# Reading a nanobody interface on a TerB family protein

The surface in question lies on a tellurite resistance TerB family protein from Chitinilyticum. It spans a loop, a short strand and neighbouring helices, mixing hydrophobic and charged side chains. Structures and outcomes alike are computed: every verdict on binding comes from assessing a predicted complex, with nothing measured.

Target: MGLLDKAFGLVTKTNDESVQGAFVNLCIAAAGADGCVSNQEGRSIMTYIARLKMFDEINDGKLEKLFDKAFATLESKGALELVKLGAGGIPKELRPTAFACVADIVLADGELEDDEKEVLERIVTALELDQATAVSIIEVMLIKNKM

Starting nanobody: DVQLVESGGGLVQAGGSLRVSCAASGRTSDLFSMGWFRQAPGKEREFVAAIRTWSGSTYYADSVKGRFTISRDSAKNTVYLQMNSLKPEDTAVYYCAASEKWHYGGVYNPEYRDYWGQGTQVTVSS

The predicted pose of the binder on its target:
Amino acid sequence: MGLLDKAFGLVTKTNDESVQGAFVNLCIAAAGADGCVSNQEGRSIMTYIARLKMFDEINDGKLEKLFDKAFATLESKGALELVKLGAGGIPKELRPTAFACVADIVLADGELEDDEKEVLERIVTALELDQATAVSIIEVMLIKNKM
Amino acid sequence: DVQLVESGGGLVQAGGSLRVSCAASGRTSDLFSMGWFRQAPGKEREFVAAIRTWSGSTYYADSVKGRFTISRDSAKNTVYLQMNSLKPEDTAVYYCAASEKWHYGGVYNPEYRDYWGQGTQVTVSS
């Protein structure tokens, strides 16, 4: 089975709101781990997510509601609990993909800050990812984001 | 910077209605939320209502739910607070507030508002 067959299988499930919401939860938990998220940062994350095939049939208003819900959950339960809720909603075969997307967002400036490292480590743990896989993903994102 | 200017305050009889407005100018595209706080004499400033600039999600203090409605116009530079079934205990200076970012503690916390208006007096007579 080729790599693209899994990706096309993922695309055929793009109307699964629970998986979409879980992924948004992971992204917002990562962005909000230090206690604040600027409007510019939130808009950049939304733009990134809107390009993913899993979200290609979601309308802008619905995506914005998923973000608002994630912020409300972060407010009431904190970043660690939001990571757990997000990771728990991601099917096991999609977990490396979800981590790659979150890492791409967090490492967009091509640097790994201490608070970003901590939140990525918490996400790896919550997704139960193999450590070597997570390291490889981070290395690729650092290479890619040098430009 | 963002400037907030309230208008529409005044004197109204108990049971009546009043609409206050808050016009935002400047870098308004950076705003994440806008809303209203109020302060009665000798009391702490308290949350009334807020609206998120993204989806338009609204939030209300328990004391005003069902009576007050916050809205934002199509230009998204002005928010309104429609106050119905007013009570003497609604008497306060009403402050518009806005934030450029989400903070832990959310829209309810006055310490995380980046901008404040000067306030408009609402007086509800019995």

Numbering is sequential along each chain, not by an antibody scheme. Edits are always in the binder, and the residues they touch are the target's. Each candidate is built on and compared with the reference, the best design so far. The starting nanobody has no reliable pose, so its contacts are unknown.

## The CDR1 and CDR3 loops

What happens when S29D and F32L in CDR1 join G105P in CDR3?

Result: Predicted affinity is lower. The pose remains uncertain, leaving no contacts to explain why.

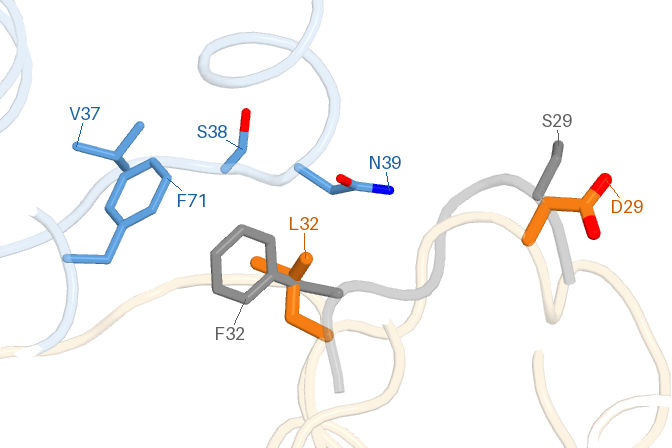
F32L and S29D near target Val37, Ser38, Asn39 and Phe71, with old side chains gray, new ones orange and target residues blue. Throughout, dashed lines are the polar contacts of just the one model drawn; the discussion ignores those that don't recur across predictions.

How do K101Q and G106N fare, removing a charge and a flexible glycine from CDR3?

Result: The modelled interface deteriorates. Without a dependable pose, the cause is unclear.

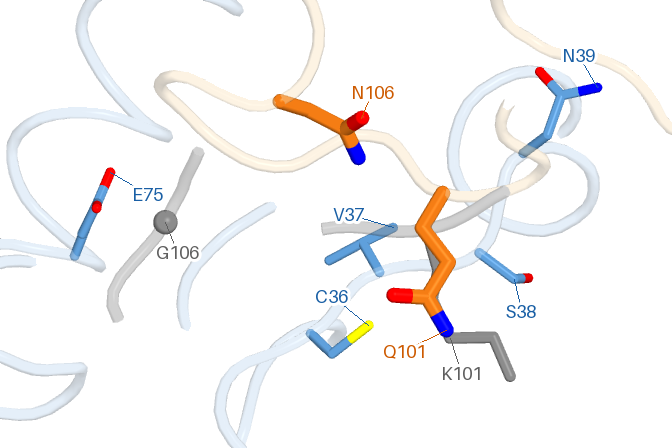
K101Q and G106N with target Cys36 to Asn39 and Glu75.

What about G106Y alone, which puts a ring in place of that glycine?

Result: This candidate is predicted to bind more weakly, still without a settled pose. The loop may need glycine's flexibility.

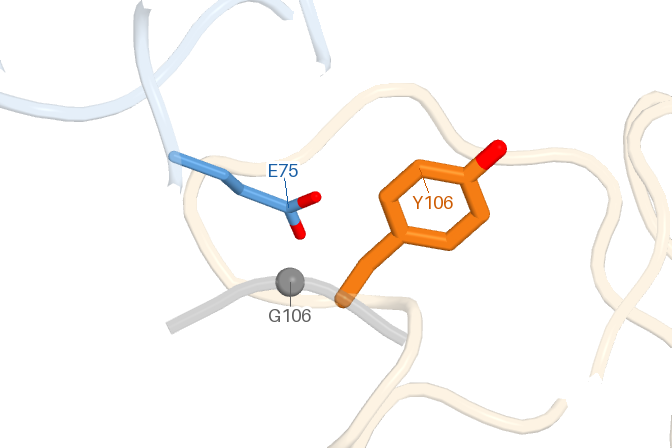
G106Y with target Glu75.

What does K101S do by shortening the CDR3 lysine?

Result: Predicted affinity is higher, and K101S enters the reference. A pose emerges with Ser101 grazing target Cys36, Val37, Ser38 and Asn39. A small side chain probably lets the loop approach this strand.

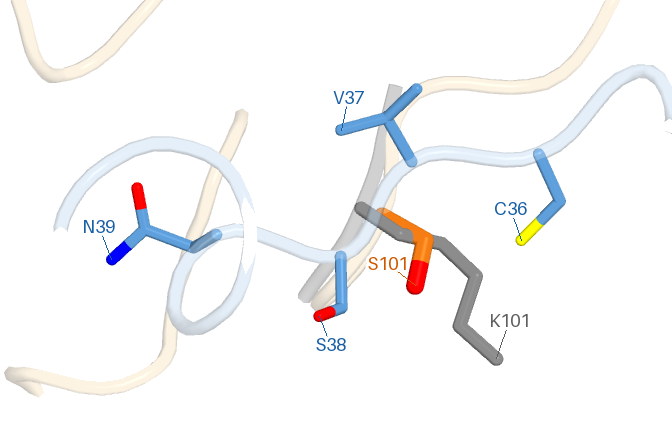
K101S beside target Cys36 to Asn39.

## CDR3 at the strand and hydrophobic patch

Binder Trp102 packs against Gly35, Cys36, Val37, Phe71, Leu74 and Glu75, with a backbone hydrogen bond to Val37. Tyr104 bonds backbone to backbone with Gly35. What follows from W102F with Y104I?

Result: The modelled interface improves greatly, and both edits carry forward. The backbone bonds persist, Phe102 rests on Val37, Phe71, Leu74 and Glu75, and Ile104 adds packing on Gly35 and Leu74. Elsewhere, binder Leu31 bonds to Asn39, while Trp54 trades packing on Asn39 for Asp68, which Ser57 also reaches. The more compact hydrophobic pair may seat the whole nanobody better.

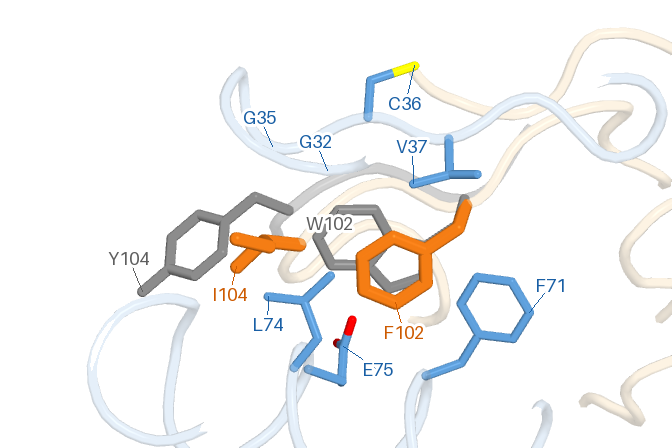
W102F and Y104I among target Gly35, Val37, Phe71, Leu74 and Glu75.

What if F102W restores tryptophan on that patch, while V107F enlarges a valine that brushes Glu75?

Result: Predicted affinity is much lower. Trp102 hydrogen-bonds to Glu75, which Phe107 only brushes, but the recently gained contacts of binder Leu31, Trp54 and Ser57 vanish. Extra bulk may shift the binder, though neither edit is isolated.

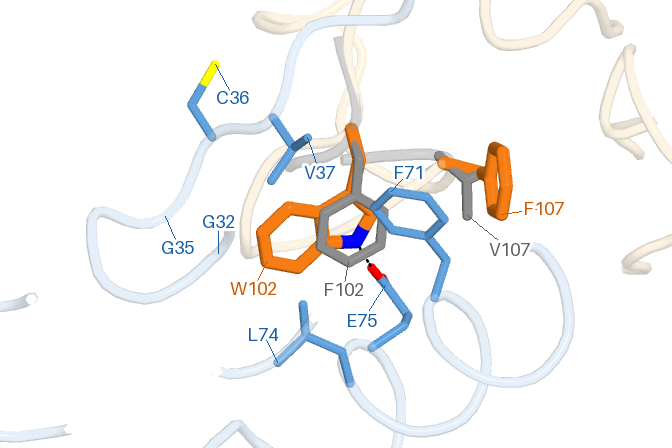
F102W and V107F near target Val37, Phe71, Leu74 and Glu75.

Binder Tyr59 lightly touches Ala72, Tyr108 lightly touches Glu75, and Phe102 covers the patch. How does the combination Y59P, F102I and Y108H fare?

Result: It is predicted to bind more weakly. Pro59 and His108 make no lasting contact, and Ile102 no longer packs on Glu75. Binder Gly105 and Val107 gain backbone bonds to Glu75, but Arg52's salt bridge and Trp54's packing with Asp68 disappear, which may outweigh the gains.

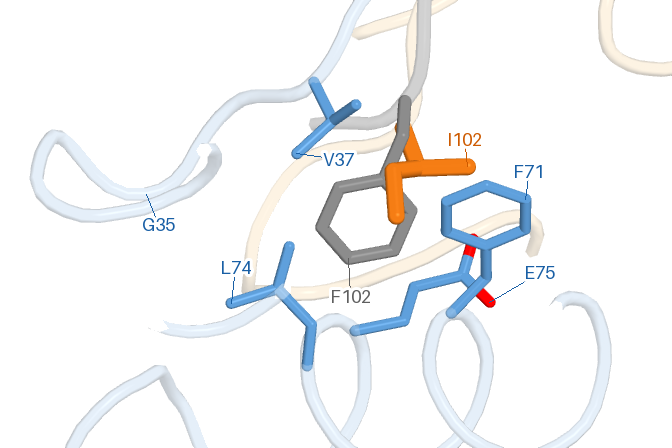
F102I against target Val37, Phe71, Leu74 and Glu75.

## CDR2 along the helices

Binder Ser55 packs on Lys65 and hydrogen-bonds to Asp68. What does S55L do?

Result: The modelled interface deteriorates sharply. Leu55 packs on Glu64, Asp68 and Phe71 but cannot replace serine's hydrogen bond. Binder Trp54 loses Glu64 and Asp68, and Ser57 loses its bond to Asp68, suggesting that leucine crowds its neighbours.

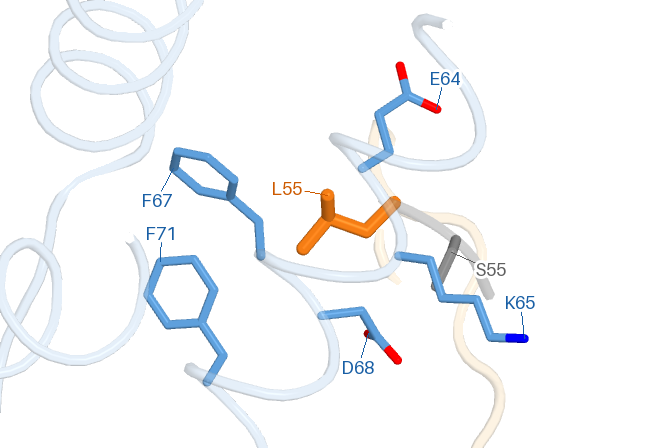
S55L beside target Glu64, Lys65, Asp68 and Phe71.

Binder Thr53 makes only glancing contact with Asn39 and Arg43. Does removing a methyl group through T53S matter?

Result: The candidate is predicted to bind more tightly and becomes the reference. Ser53 also grazes Glu64, and binder Ser55 gains a hydrogen bond to the Lys65 backbone. Losing the branch may let CDR2 settle against the helix.

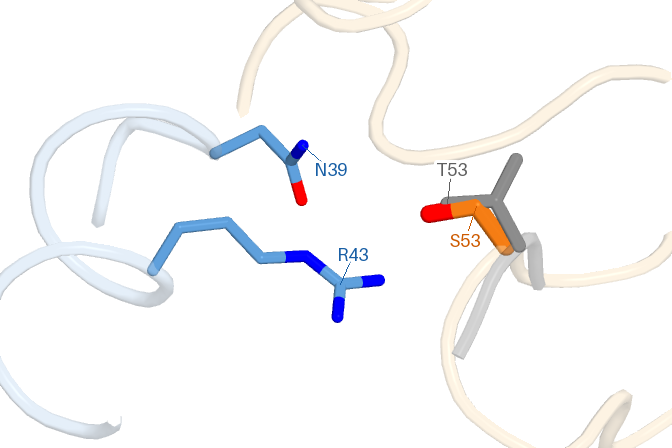
T53S near target Asn39 and Arg43.

## The acidic side chains Asp68 and Glu75

Binder Arg52 forms a salt bridge with Asp68, bonds to its backbone and packs on Ala72. Gly105 bonds through its backbone to Glu75. What comes of R52L with G105D?

Result: Predicted affinity is far lower. Leu52 has no stable contact, Asp105 brings negative charge close to Glu75, and binder Trp54 leaves Asp68. Both the lost attraction and the new repulsion plausibly contribute.

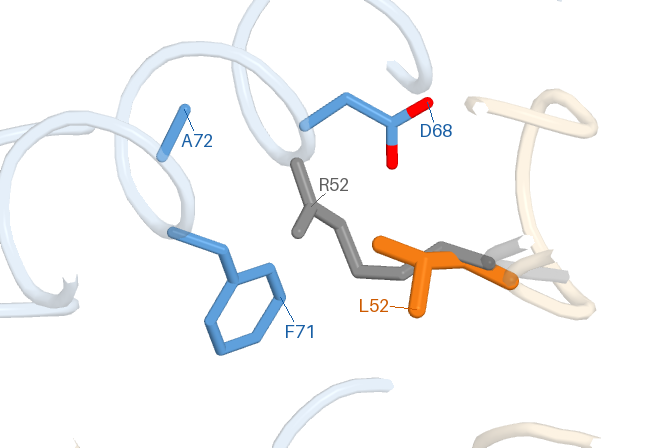
R52L with target Asp68, Phe71 and Ala72.

Binder Ser101 skims the strand, Gly105 bonds to Glu75, and Val107 brushes it. How do S101L, G105Y and V107R fare together?

Result: The modelled interface deteriorates severely, and no reliable pose remains. All these edits add bulk, so crowding is plausible, but its source is unresolved.

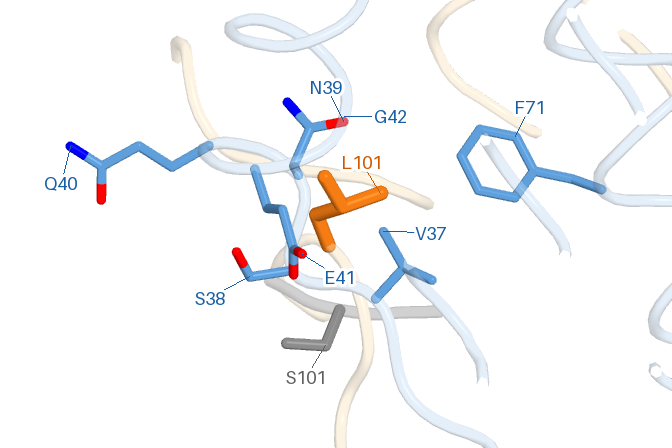
S101L, laid onto the reference pose, near target Val37, Ser38, Asn39 and Phe71.

Binder Tyr108 has only slight contact with Glu75. What does the larger ring of Y108W bring?

Result: The candidate is predicted to bind more weakly. Trp108 packs on Glu75, but binder Arg52 loses Ala72, and Ser55 swaps its bond to the Lys65 backbone for one to Asp68. The local gain may come at CDR2's expense.

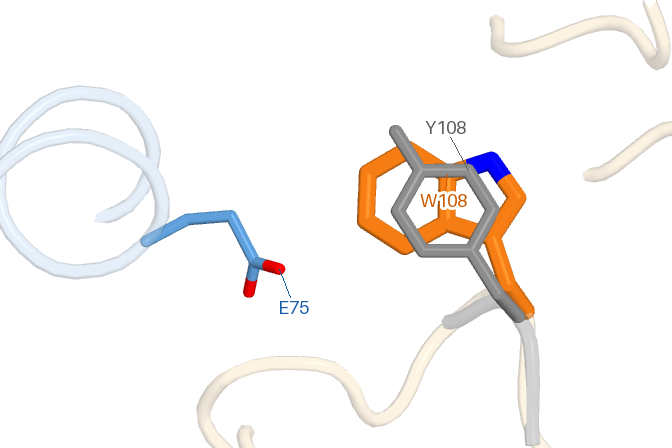
Y108W beside target Glu75.

## Polarity on the hydrophobic patch

Binder Ile104 packs on Gly35 and Leu74 and bonds backbone to backbone with Gly35. What is the effect of I104T?

Result: Predicted affinity is lower. Thr104 keeps that bond and adds another to the Gly35 backbone, but the packing goes. Hydrophobic cover appears to matter more here.

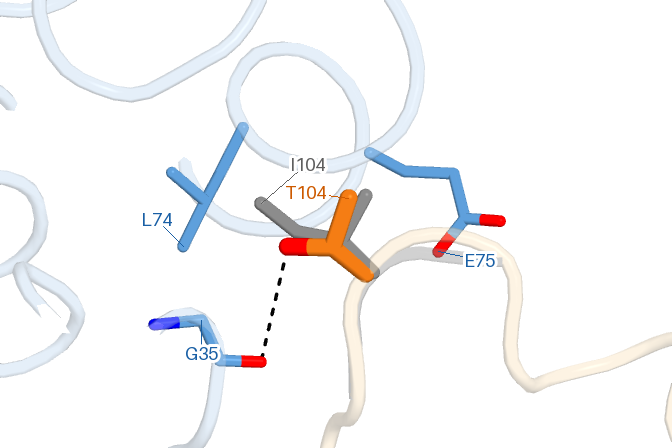
I104T with target Gly35, Leu74 and Glu75.

Binder Phe102 lies against Val37, Phe71, Leu74 and Glu75. What happens when F102Y adds a hydroxyl?

Result: The candidate is predicted to bind far more weakly, and its pose becomes uncertain. The hydroxyl may lack room or a bonding partner in this largely nonpolar site.

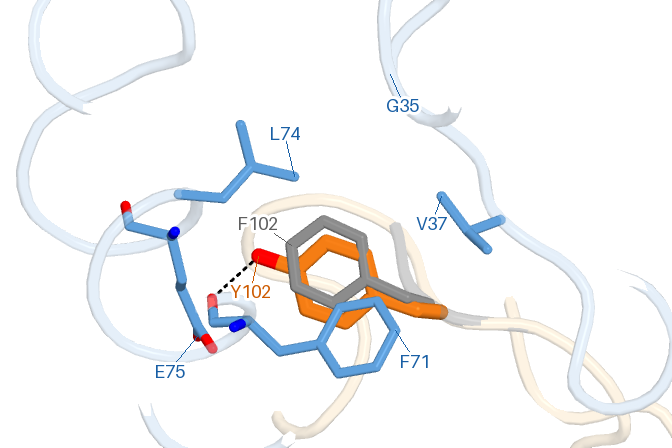
F102Y among target Val37, Phe71, Leu74 and Glu75.

## Side-chain size across the loops

Binder Ser53 grazes Asn39, Arg43 and Glu64. What does the longer side chain of S53Q do?

Result: The modelled interface deteriorates greatly. Gln53 holds no steady contact. Binder Arg52 gains a salt bridge with Glu75 but loses Ala72, Trp54 leaves Asp68, and Ser55 loses its Lys65 backbone bond. The added length probably displaces CDR2.

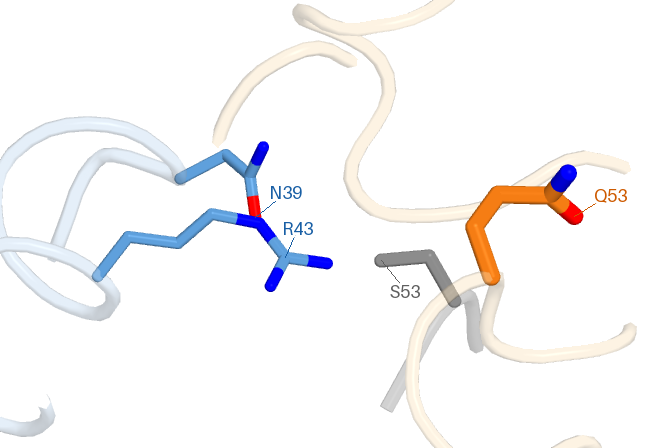
S53Q near target Asn39 and Arg43.

Binder Ser53, Ser101 and Val107 touch the target lightly, at Asn39 and the helices, the strand, and Glu75 respectively. What follows from S53G, S101N and V107R?

Result: Predicted affinity is much lower, with no trustworthy pose. Crowding at position 101 would fit, but the other edits could equally be responsible.

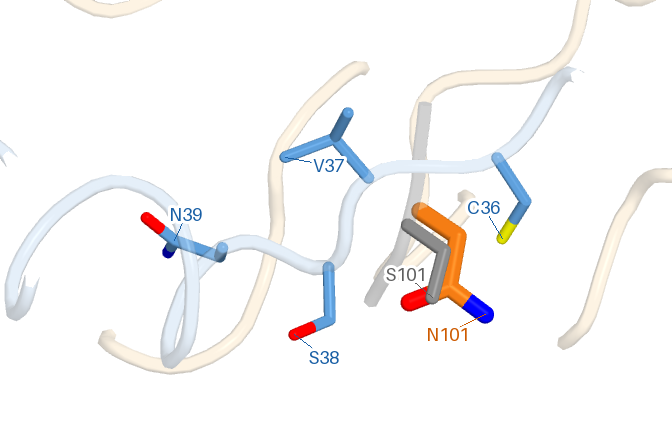
S101N beside target Cys36 to Asn39.

Binder Arg52 grips Asp68 and packs on Ala72, Gly56 brushes Asp68, and Ser101 skims the strand. How do R52I, G56S and S101E fare?

Result: This candidate is predicted to bind much more weakly. Glu101 packs on Cys36 and Ser38, but Ile52 only grazes Asp68, Ser56 makes no lasting contact, and Trp54 loses Asp68. The missing salt bridge is a likely contributor.

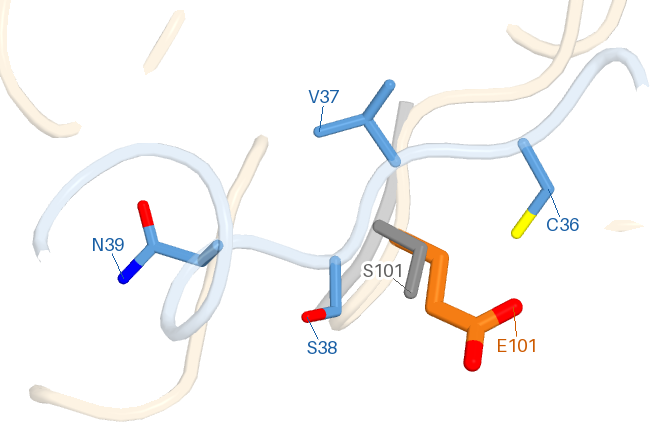
S101E against target Cys36 to Asn39.

Binder Leu31 bonds through its backbone to Asn39. Ser55 packs on Lys65 and Asp68 and bonds to the Lys65 backbone, while Gly56 brushes Asp68. What comes of L31I, S55G and G56D?

Result: The modelled interface improves, and the edits are kept. Ile31 retains the Asn39 bond, Gly55 only grazes Asp68, and Asp56 bonds to Asp68 through its backbone despite their like charges. Moving the glycine may reshape the turn favorably, though no edit can be credited alone.

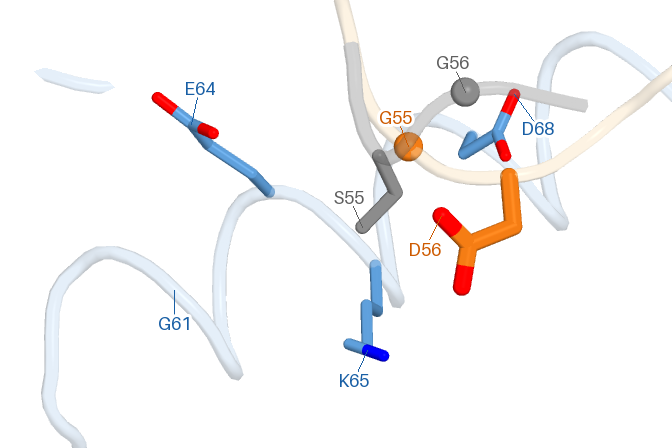
S55G and G56D near target Glu64, Lys65 and Asp68.

## The whole interface

The best design carries L31I, T53S, S55G, G56D, K101S, W102F and Y104I. It has a confident modelled interface and far higher predicted affinity than the start.

Sequence: DVQLVESGGGLVQAGGSLRVSCAASGRTSDIFSMGWFRQAPGKEREFVAAIRSWGDSTYYADSVKGRFTISRDSAKNTVYLQMNSLKPEDTAVYYCAASESFHIGGVYNPEYRDYWGQGTQVTVSS

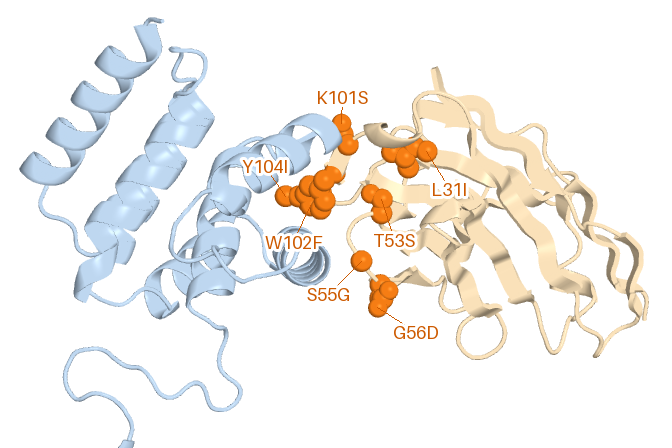
The complex, with the target pale blue, the binder pale orange and side chains that differ from the start as orange spheres.

The predictions favor a CDR3 that pairs its backbone with target Gly35, Val37 and Asn39, with a small serine at binder position 101. Phenylalanine at 102 and isoleucine at 104 cover the hydrophobic patch of target Val37, Phe71 and Leu74, and Gly105 bonds to Glu75.

In CDR2, they favor Arg52 paired with target Asp68, supported by backbone bonds from binder Asp56 and Ser57. Small residues at 53 and 55 flank binder Trp54, which packs across the helices from Gly42 to Phe71. CDR1 adds hydrogen bonds to target Asn39 and Gln40.

The predictions argue against hydroxyls at binder positions 102 and 104, and against extra bulk at 53, 55, 101, 106 and 108. Less certainly, since these edits came in combination, they discourage replacing Arg52 or placing an acid at 105 beside target Glu75.